# Mutations in a minibinder against a pentapeptide repeat protein

The target is a pentapeptide repeat protein from Dyadobacter.

Target sequence: MNMYQYPDDESYHNECFSDIRDVKSDFSKRQFFNCVFRHCRFERSNFSSCNFINCQFTRCELYRVDVQHTGFRNAIFDECAIVGVEFSKCNASLLSFAFSRCVLDYSSFAGTRIATTRFDKCTLRNVDFAGVDLTGSSFENCDLSAARFENTILDEADFESAFNFTIDPRLNRIKNTSFSRQNITGLLDRFEIKIREPQSYCEQILDTLMLPCF

Starting binder sequence: MKKQYKVQFFDKDNEVLSQAVATSLKFIQSFVRKILGNPSLTDEEIPLGEIPATGKIDGVEMVRYRIEEI

Predicted complex (target, then binder):
């Protein structure tokens, strides 16, 4: 049973890390407080049992990194690629982060509690949000193509400018969730219905009179 | 905390196989231990300068690394 992980033998405070190019190194059990990562590429790096507290990642690439039991508290990701990352395996205690201008494709948040999380200008293609508490979260200008929403709490979430989502209202909670008129059809994709634009009165008159096309 | 340290790992053709820049030499030395797969190296065995080394980084043979203050 892994109820409790103490921070690692190495702690870094107020450090700046840049231009790292890593493949599969073991960084497990490290503590990072108020650290900045710039322009780093981590491919399958092991961050298991790390803690990232008040850390910022800018223009980083995190490809399939291991985050098992990893803590994220107040972590900010800006202009990052975070592909195939299993946040579902993170330490669930006080998990909090924000993403702007990120690619999160194929990552998973399944089963996490990440209420009030901000996603801004992200691509979230094939992201797994099953069983997630996203209460009050926002998806400003986000591409959610093939993202999975099942047993997801979306109460008070903002999808007004999100696009390409499919959210079945029979399988998800959407109390007070915001949508636009243009994207509301994403709630209807699983209902096997036809959505048609009604003819305007002017268009009805023209069709009835068989007016020539010019 | 204004000082930065850079490590680069090179193949036989002087191509950079891996690198890092950090404000902590401690991190750079830890990174070297990870890349070399040798956790018993001491800090004194990982000094500034160029150091011959062998091993593979993502399947490519490394021949040396360099640590410099920038």
């Amino acid at each position: 049973m892994n109820m409790y992980q103490y921070p690692d033998d190495e702690s870094y405070h107020n450090e700046c890390f840049s231009d790292i190019r890593d493949v599969k190194s073991d960084f497990s059990k490290r503590q990072f407080f108020n650290c900045v990562f710039r322009h780093c590429r981590f491919e399958r790096s092991n961050f298991s049992s790390c803690n990232f507290i008040n850390c910022q990642f800018t223009r980083c690439e995190l490809y399939r990194v291991d985050v098992q039991h990893t803590g994220f508290r107040n972590a900010i990701f800006d202009e990052c690629a975070i592909v195939g990352v299993e946040f579902s395996k993170c330490n669930a205690s006080l998990l909090s982060f924000a993403f702007s201008r990120c690619v999160l494709d194929y990552s998973s948040f399944a089963g996490t509690r990440i209420a009030t999380t901000r996603f801004d200008k992200c691509t979230l293609r094939n992201v797994d949000f099953a069983g997630v508490d996203l209460t009050g979260s926002s998806f400003e200008n986000c591409d959610l193509s093939a993202a999975r929403f099942e047993n997801t709490i979306l109460d008070e979430a903002d999808f007004e400018s999100a696009f390409n989502f499919t959210i079945d209202p029979r399988l998800n909670r959407i109390k007070n969730t915001s949508f636009s008129r243009q994207n509301i059809t994403g709630l209807l994709d699983r209902f096997e219905i036809k959505i048609r634009e009604p003819q305007s009165y002017c268009e009805q008159i023209l069709d009835t009179l068989m007016l020539p096309c010019f | 905390m204004k000082k930065q340290y850079k490590v680069q790992f090179f193949d036989k053709d002087n191509e950079v196989l891996s690198q890092a820049v950090a404000t902590s030499l401690k991190f750079i030395q830890s990174f070297v231990r990870k890349i070399l797969g040798n956790p018993s190296l001491t800090d004194e065995e990982i000094p500034l300068g160029e150091i011959p080394a062998t091993g593979k980084i993502d399947g490519v043979e490394m021949v040396r690394y360099r640590i410099e203050e920038i």

Every structure here is a prediction, and every binding outcome is inferred from those structures rather than measured.

## A22S

The first mutation adds a hydroxyl to A22, which lies on the binder's second strand against target F17. Computed binding goes up sharply, and this variant becomes the working design. Serine keeps the F17 contact and adds a hydrogen bond to the backbone of target C16, probably because it can reach that backbone while taking little extra room.

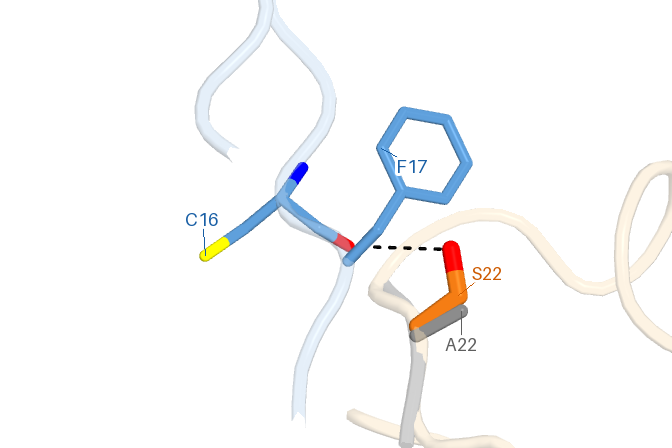
A22S beside target C16 and F17, with the old side chain in gray, the new one in orange and target residues in blue. These views use one predicted model apiece and draw its polar contacts as dashes; some don't hold up in repeat predictions, and the text doesn't count them.

## F27L

Leucine replaces binder F27, which extends from the first helix to meet Y12, F17, I20 and F27 of the target. The variant ranks far lower and is dropped. No reliable binding arrangement emerges, suggesting that leucine, although hydrophobic, cannot fill this largely aromatic patch as a broad ring does.

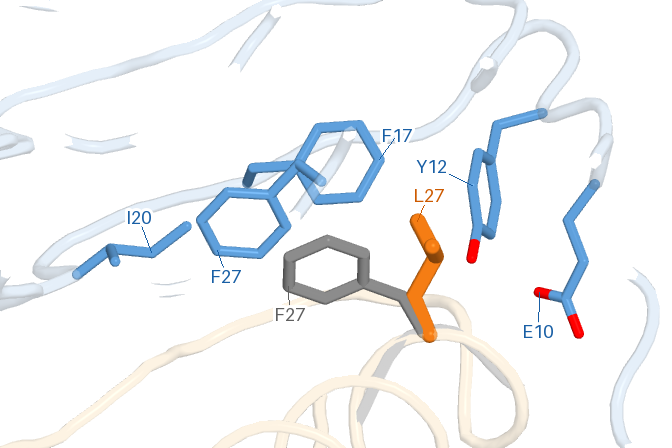
Binder F27L with target Y12, F17, I20 and F27.

## A20E

Binder A20, on the second strand, rests against target I20 and here becomes glutamate. The mutation is predicted to be very harmful, leaving the binder's placement uncertain. A long, charged side chain is probably hard to bury where a methyl group met a hydrophobic neighbor.

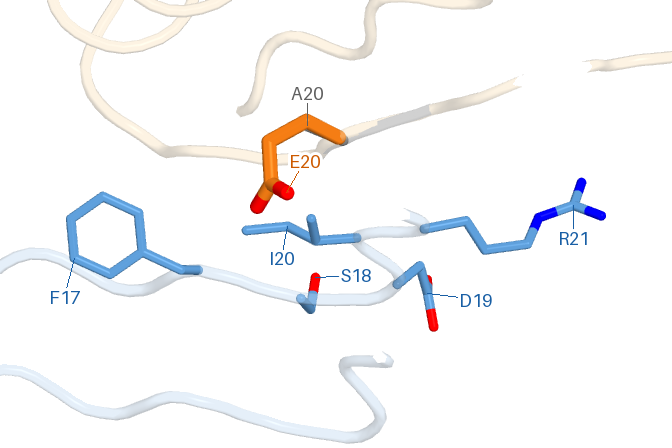
A20E alongside target residues F17 through R21.

## K26R

In the binder's first helix, K26 lies against target Y12 and hydrogen-bonds to the backbone of target S11. Arginine is predicted to be harmless but no real improvement, so lysine stays. Both contacts persist, as might be expected of another long, flexible, positive side chain.

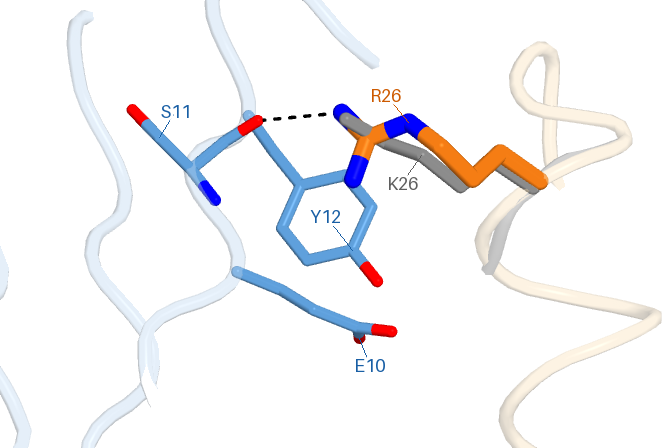
K26R near target E10, S11 and Y12.

## Q4I

Isoleucine replaces Q4, a residue of the binder's first strand that only grazes target S18. Computed binding goes down steeply, and the complex cannot be modelled with confidence. So slight a contact does not explain so large a loss.

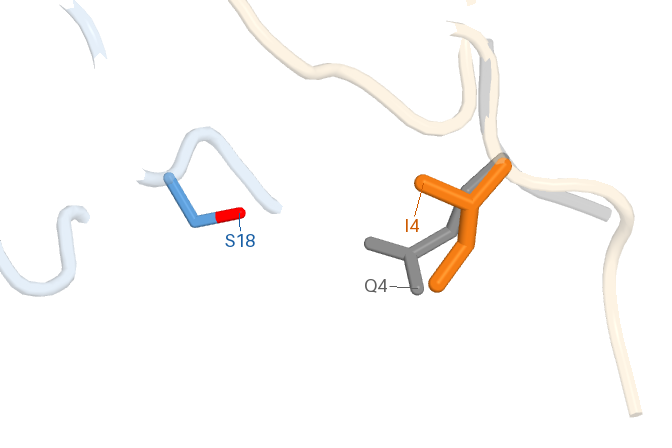
Q4I and target S18.

## K2P

Binder loop residue K2 forms a salt bridge with target E15 and a hydrogen bond to the backbone of target N14. With proline there, the variant ranks about level with the working design and is not adopted. Proline makes no lasting target contact, while binder S30 gains a hydrogen bond to target R30. The lysine's interactions may be dispensable, or the new bond may offset their loss.

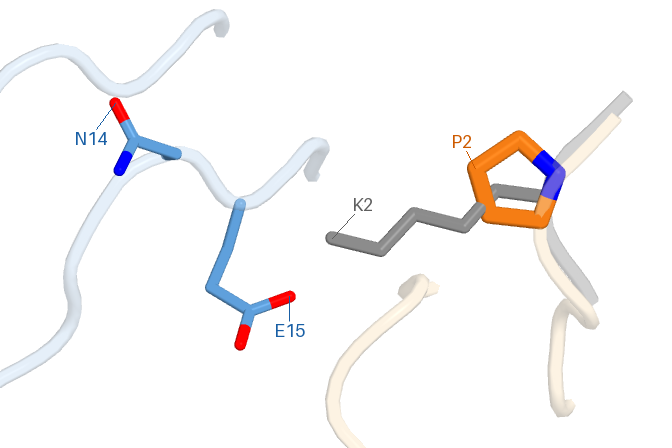
K2P beside target N14 and E15.

## S18Q

Glutamine takes the place of S18, which hydrogen-bonds from the binder's second strand to the backbone of target R21. The variant is inferior by the score. Glutamine instead touches target D22 and bonds to the backbone of target V23, and binder S30 bonds to target R30. These additions apparently fail to replace the short serine's link beside the paired strands.

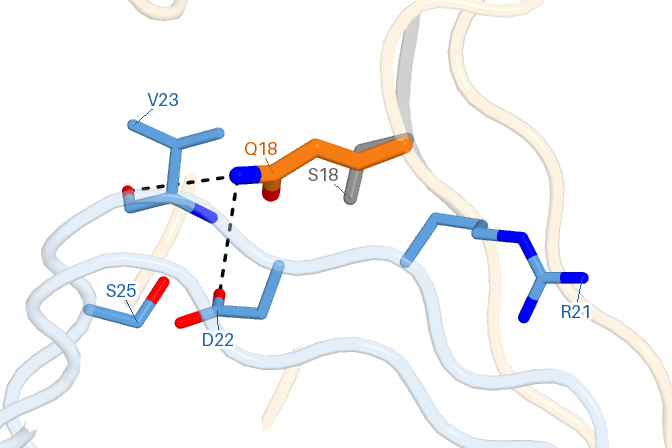
Binder S18Q with target R21, D22, V23 and S25.

## T23N

Binder T23, in the loop after the second strand, hydrogen-bonds to target E15 and, through both backbone and side chain, to the backbone of target C16. Asparagine here is predicted to be severely damaging. The C16 bonds survive and binder S30 bonds to target R30, but the E15 hydrogen bond gives way to simple contact. The amide probably cannot reproduce the geometry of threonine's hydroxyl.

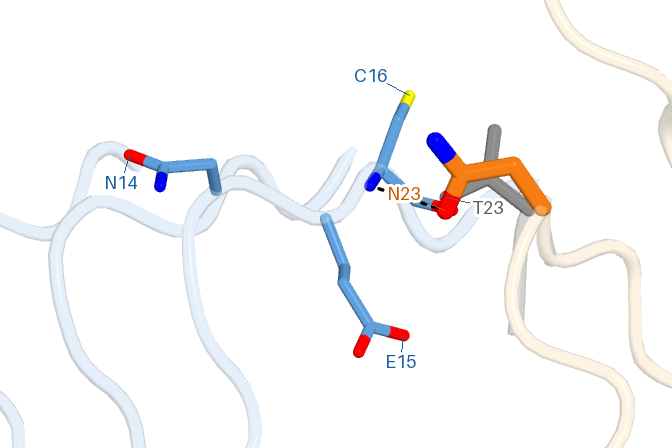
T23N near target N14, E15 and C16.

## F27Y

This mutation adds a hydroxyl to binder F27, the helix residue seated among target Y12, F17, I20 and F27. The variant ranks far below the working design and has no dependable predicted placement. An aromatic ring alone seems insufficient, since tyrosine's polar tip may crowd the patch or be buried without a partner.

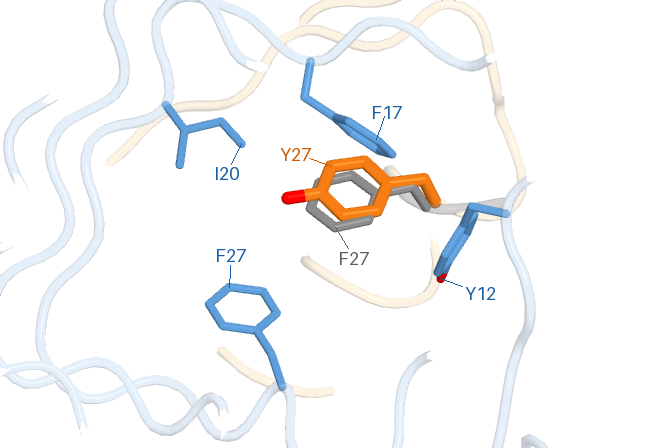
Binder F27Y among target Y12, F17, I20 and F27.

## T23S

Serine removes a methyl group from binder T23, the loop residue bonded to target E15 and C16. Computed binding goes down. Those hydrogen bonds all remain, and elsewhere binder P39 meets target Q5 and Y6 while binder T42 touches Y6. The contacts do not account for the decline, though threonine's branching may help hold the loop in shape.

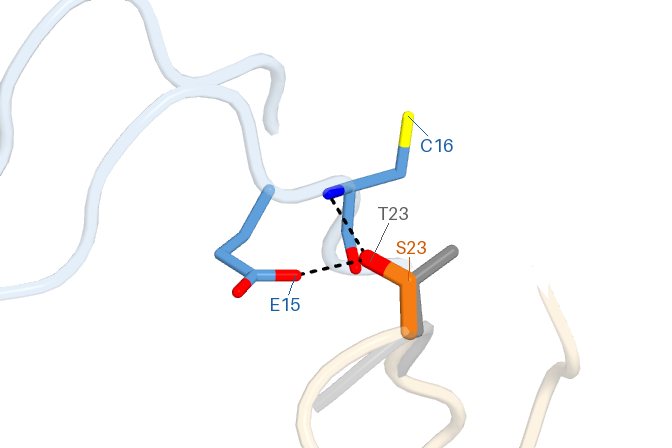
T23S with target E15 and C16.

## F31D and K34I

Two residues of the binder's first helix change together. F31, which touches target D22 and F27, becomes aspartate. K34, which touches target D26, bonds to its backbone and sits near the similarly charged target R30, becomes isoleucine. The pair is predicted to be very harmful, and no trustworthy complex results. Placing an acid beside target D22 and a hydrophobic ring is a plausible cause, but this variant cannot separate the mutations.

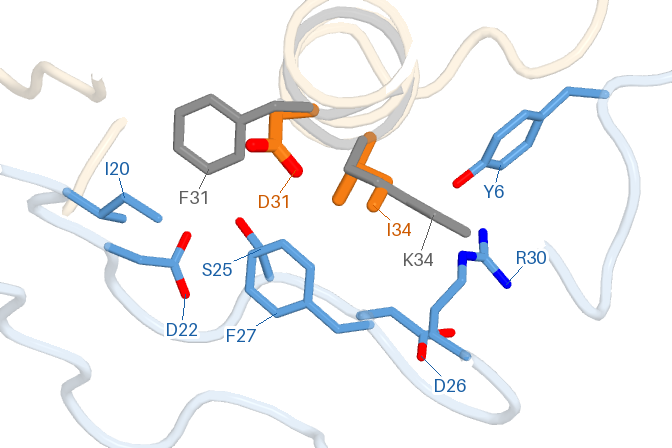
F31D and K34I with target residues including D22, D26, F27 and R30.

## S24Y

Binder S24, in the loop leading into the first helix, leans on target E15. The variant with tyrosine here is far inferior by the score. Its docking is unresolved, possibly because the bulky ring does not fit where the loop approaches the target.

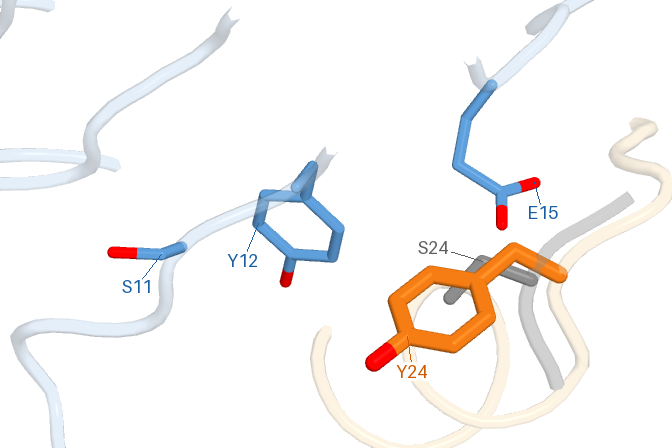
S24Y near target S11, Y12 and E15.

## S22D

Aspartate replaces binder S22, the strand residue that touches target F17 and bonds to the backbone of target C16. Computed binding goes down sharply, with no convincing arrangement of the chains. Aspartate is larger than alanine or serine, carries a charge and normally cannot donate a side-chain hydrogen bond, any of which could matter here.

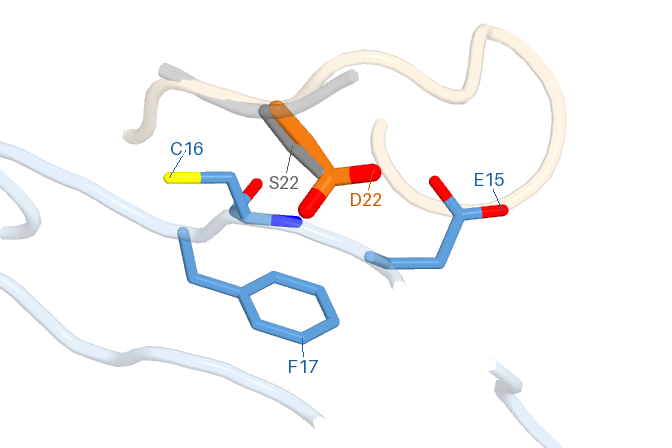
S22D beside target E15, C16 and F17.

## S18K

Binder S18, the strand residue bonded to the backbone of target R21, now becomes lysine. The variant ranks much lower. Lysine forms a salt bridge with target D22 and hydrogen bonds to target S25 and the V23 backbone, while binder V21 gains contact with target S18. As with glutamine, the R21 bond disappears, which suggests that it matters more than the contacts a longer side chain can reach.

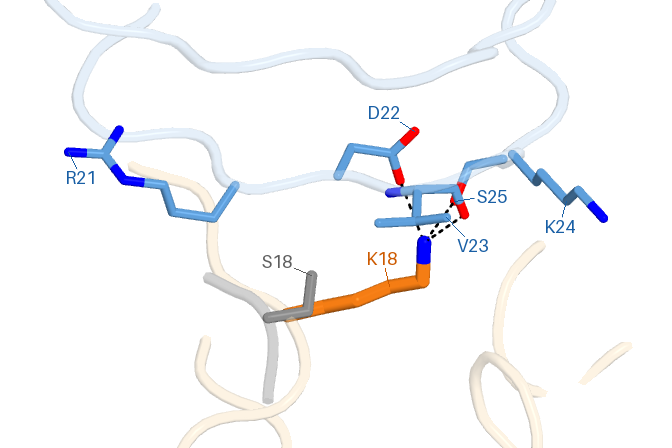
Binder S18K alongside target residues R21 through S25.

## Q4E and I67V

Binder Q4, brushing target S18 from the first strand, becomes glutamate, and I67, on the fourth strand with no persistent target contact, becomes valine. Together they are predicted to be advantageous, and both join A22S in the working design. Neither position changes its contacts, and binder K26 loses its hold on target S11 and Y12. The contacts leave the gain unexplained, and neither mutation can be credited alone.

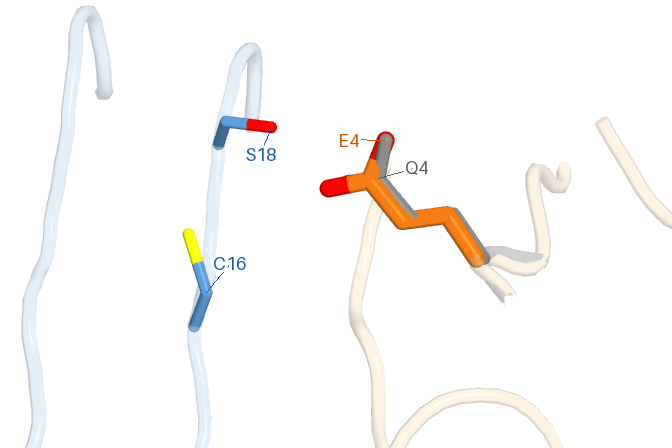
Q4E near target C16 and S18.

## F27L and P39A

Leucine again replaces binder F27 at the patch of target Y12, F17, I20 and F27. Alanine also replaces binder loop residue P39, which now touches target Q5 and shares a backbone hydrogen bond with target Y6. The variant ranks far lower, lacks a reliable binding geometry and is discarded. F27L alone had a similar effect, so the missing ring probably suffices, and the effect of P39A remains unknown.

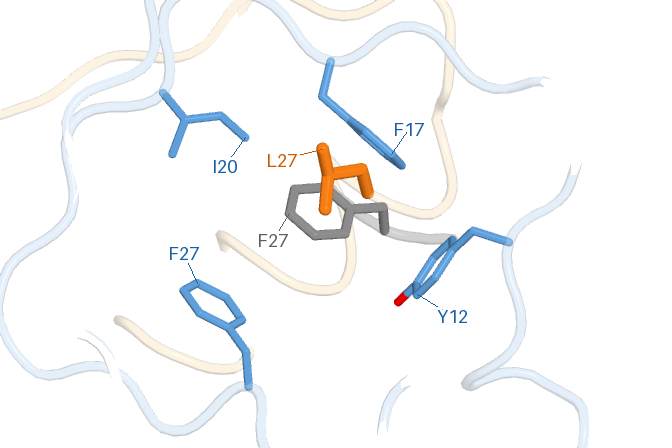
Binder F27L beside target Y12, F17, I20 and F27.

## K34I

Isoleucine replaces binder K34, this time with F31 intact. From the first helix, the lysine touches target D26 and bonds to its backbone, but lies close to the positive target R30. The mutation is predicted to be helpful and is kept. Isoleucine settles against target S25 and F27, binder K26 regains target S11 and Y12, and binder R33 loses contact with target Y6. Less charge repulsion and more hydrophobic contact are the likely reasons. The result also points to F31D as the problem in the earlier pair, although the background has since changed.

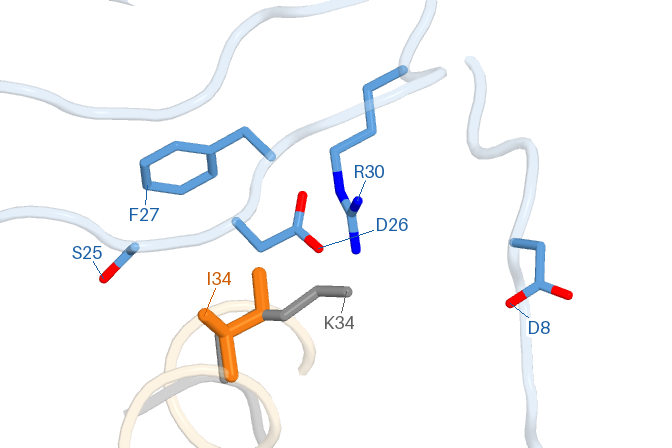
K34I with target S25, D26, F27 and R30.

## The design carrying Q4E, A22S, K34I and I67V

The best design overall ranks far higher than the starting binder, and its interface is predicted with confidence.

Final binder sequence: MKKEYKVQFFDKDNEVLSQAVSTSLKFIQSFVRIILGNPSLTDEEIPLGEIPATGKIDGVEMVRYRVEEI

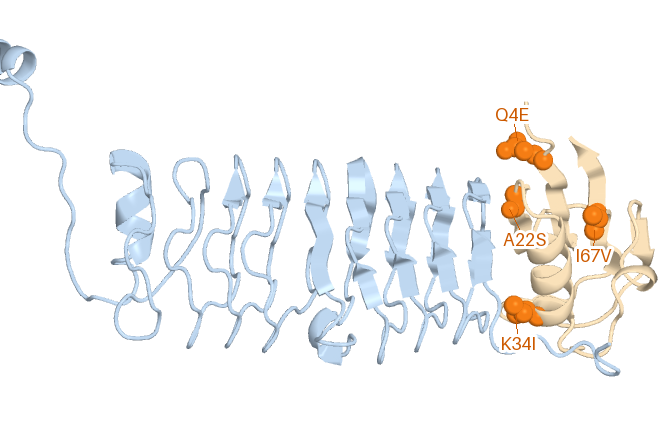
The final complex, with the target in pale blue, the binder in pale orange and the side chains changed by Q4E, A22S, K34I and I67V as orange spheres.

## What the predictions favor

The predictions favor a binder that pairs backbone to backbone with the target, with binder Q19, V21 and T23 bonded to target R21, S18 and C16, respectively. Several side chains along this stretch do best when small: serine at 18 and 22 to bond to the target backbone, alanine at 20 against target I20, and threonine at 23 and serine at 24 beside target E15.

On the binder's helix, they favor phenylalanine at 27 for the patch of target Y12, F17, I20 and F27, supported by isoleucine at 34 and probably phenylalanine at 31. Binder position 26 accepts lysine or arginine, and position 2 tolerates proline.

They disfavor acids at binder positions 20, 22 and probably 31, long or bulky residues at 18 and 24, asparagine or serine at 23, leucine or tyrosine at 27, and isoleucine at 4. Against this target, computed binding appears to depend more on close fit and well-placed hydrogen bonds than on added contacts.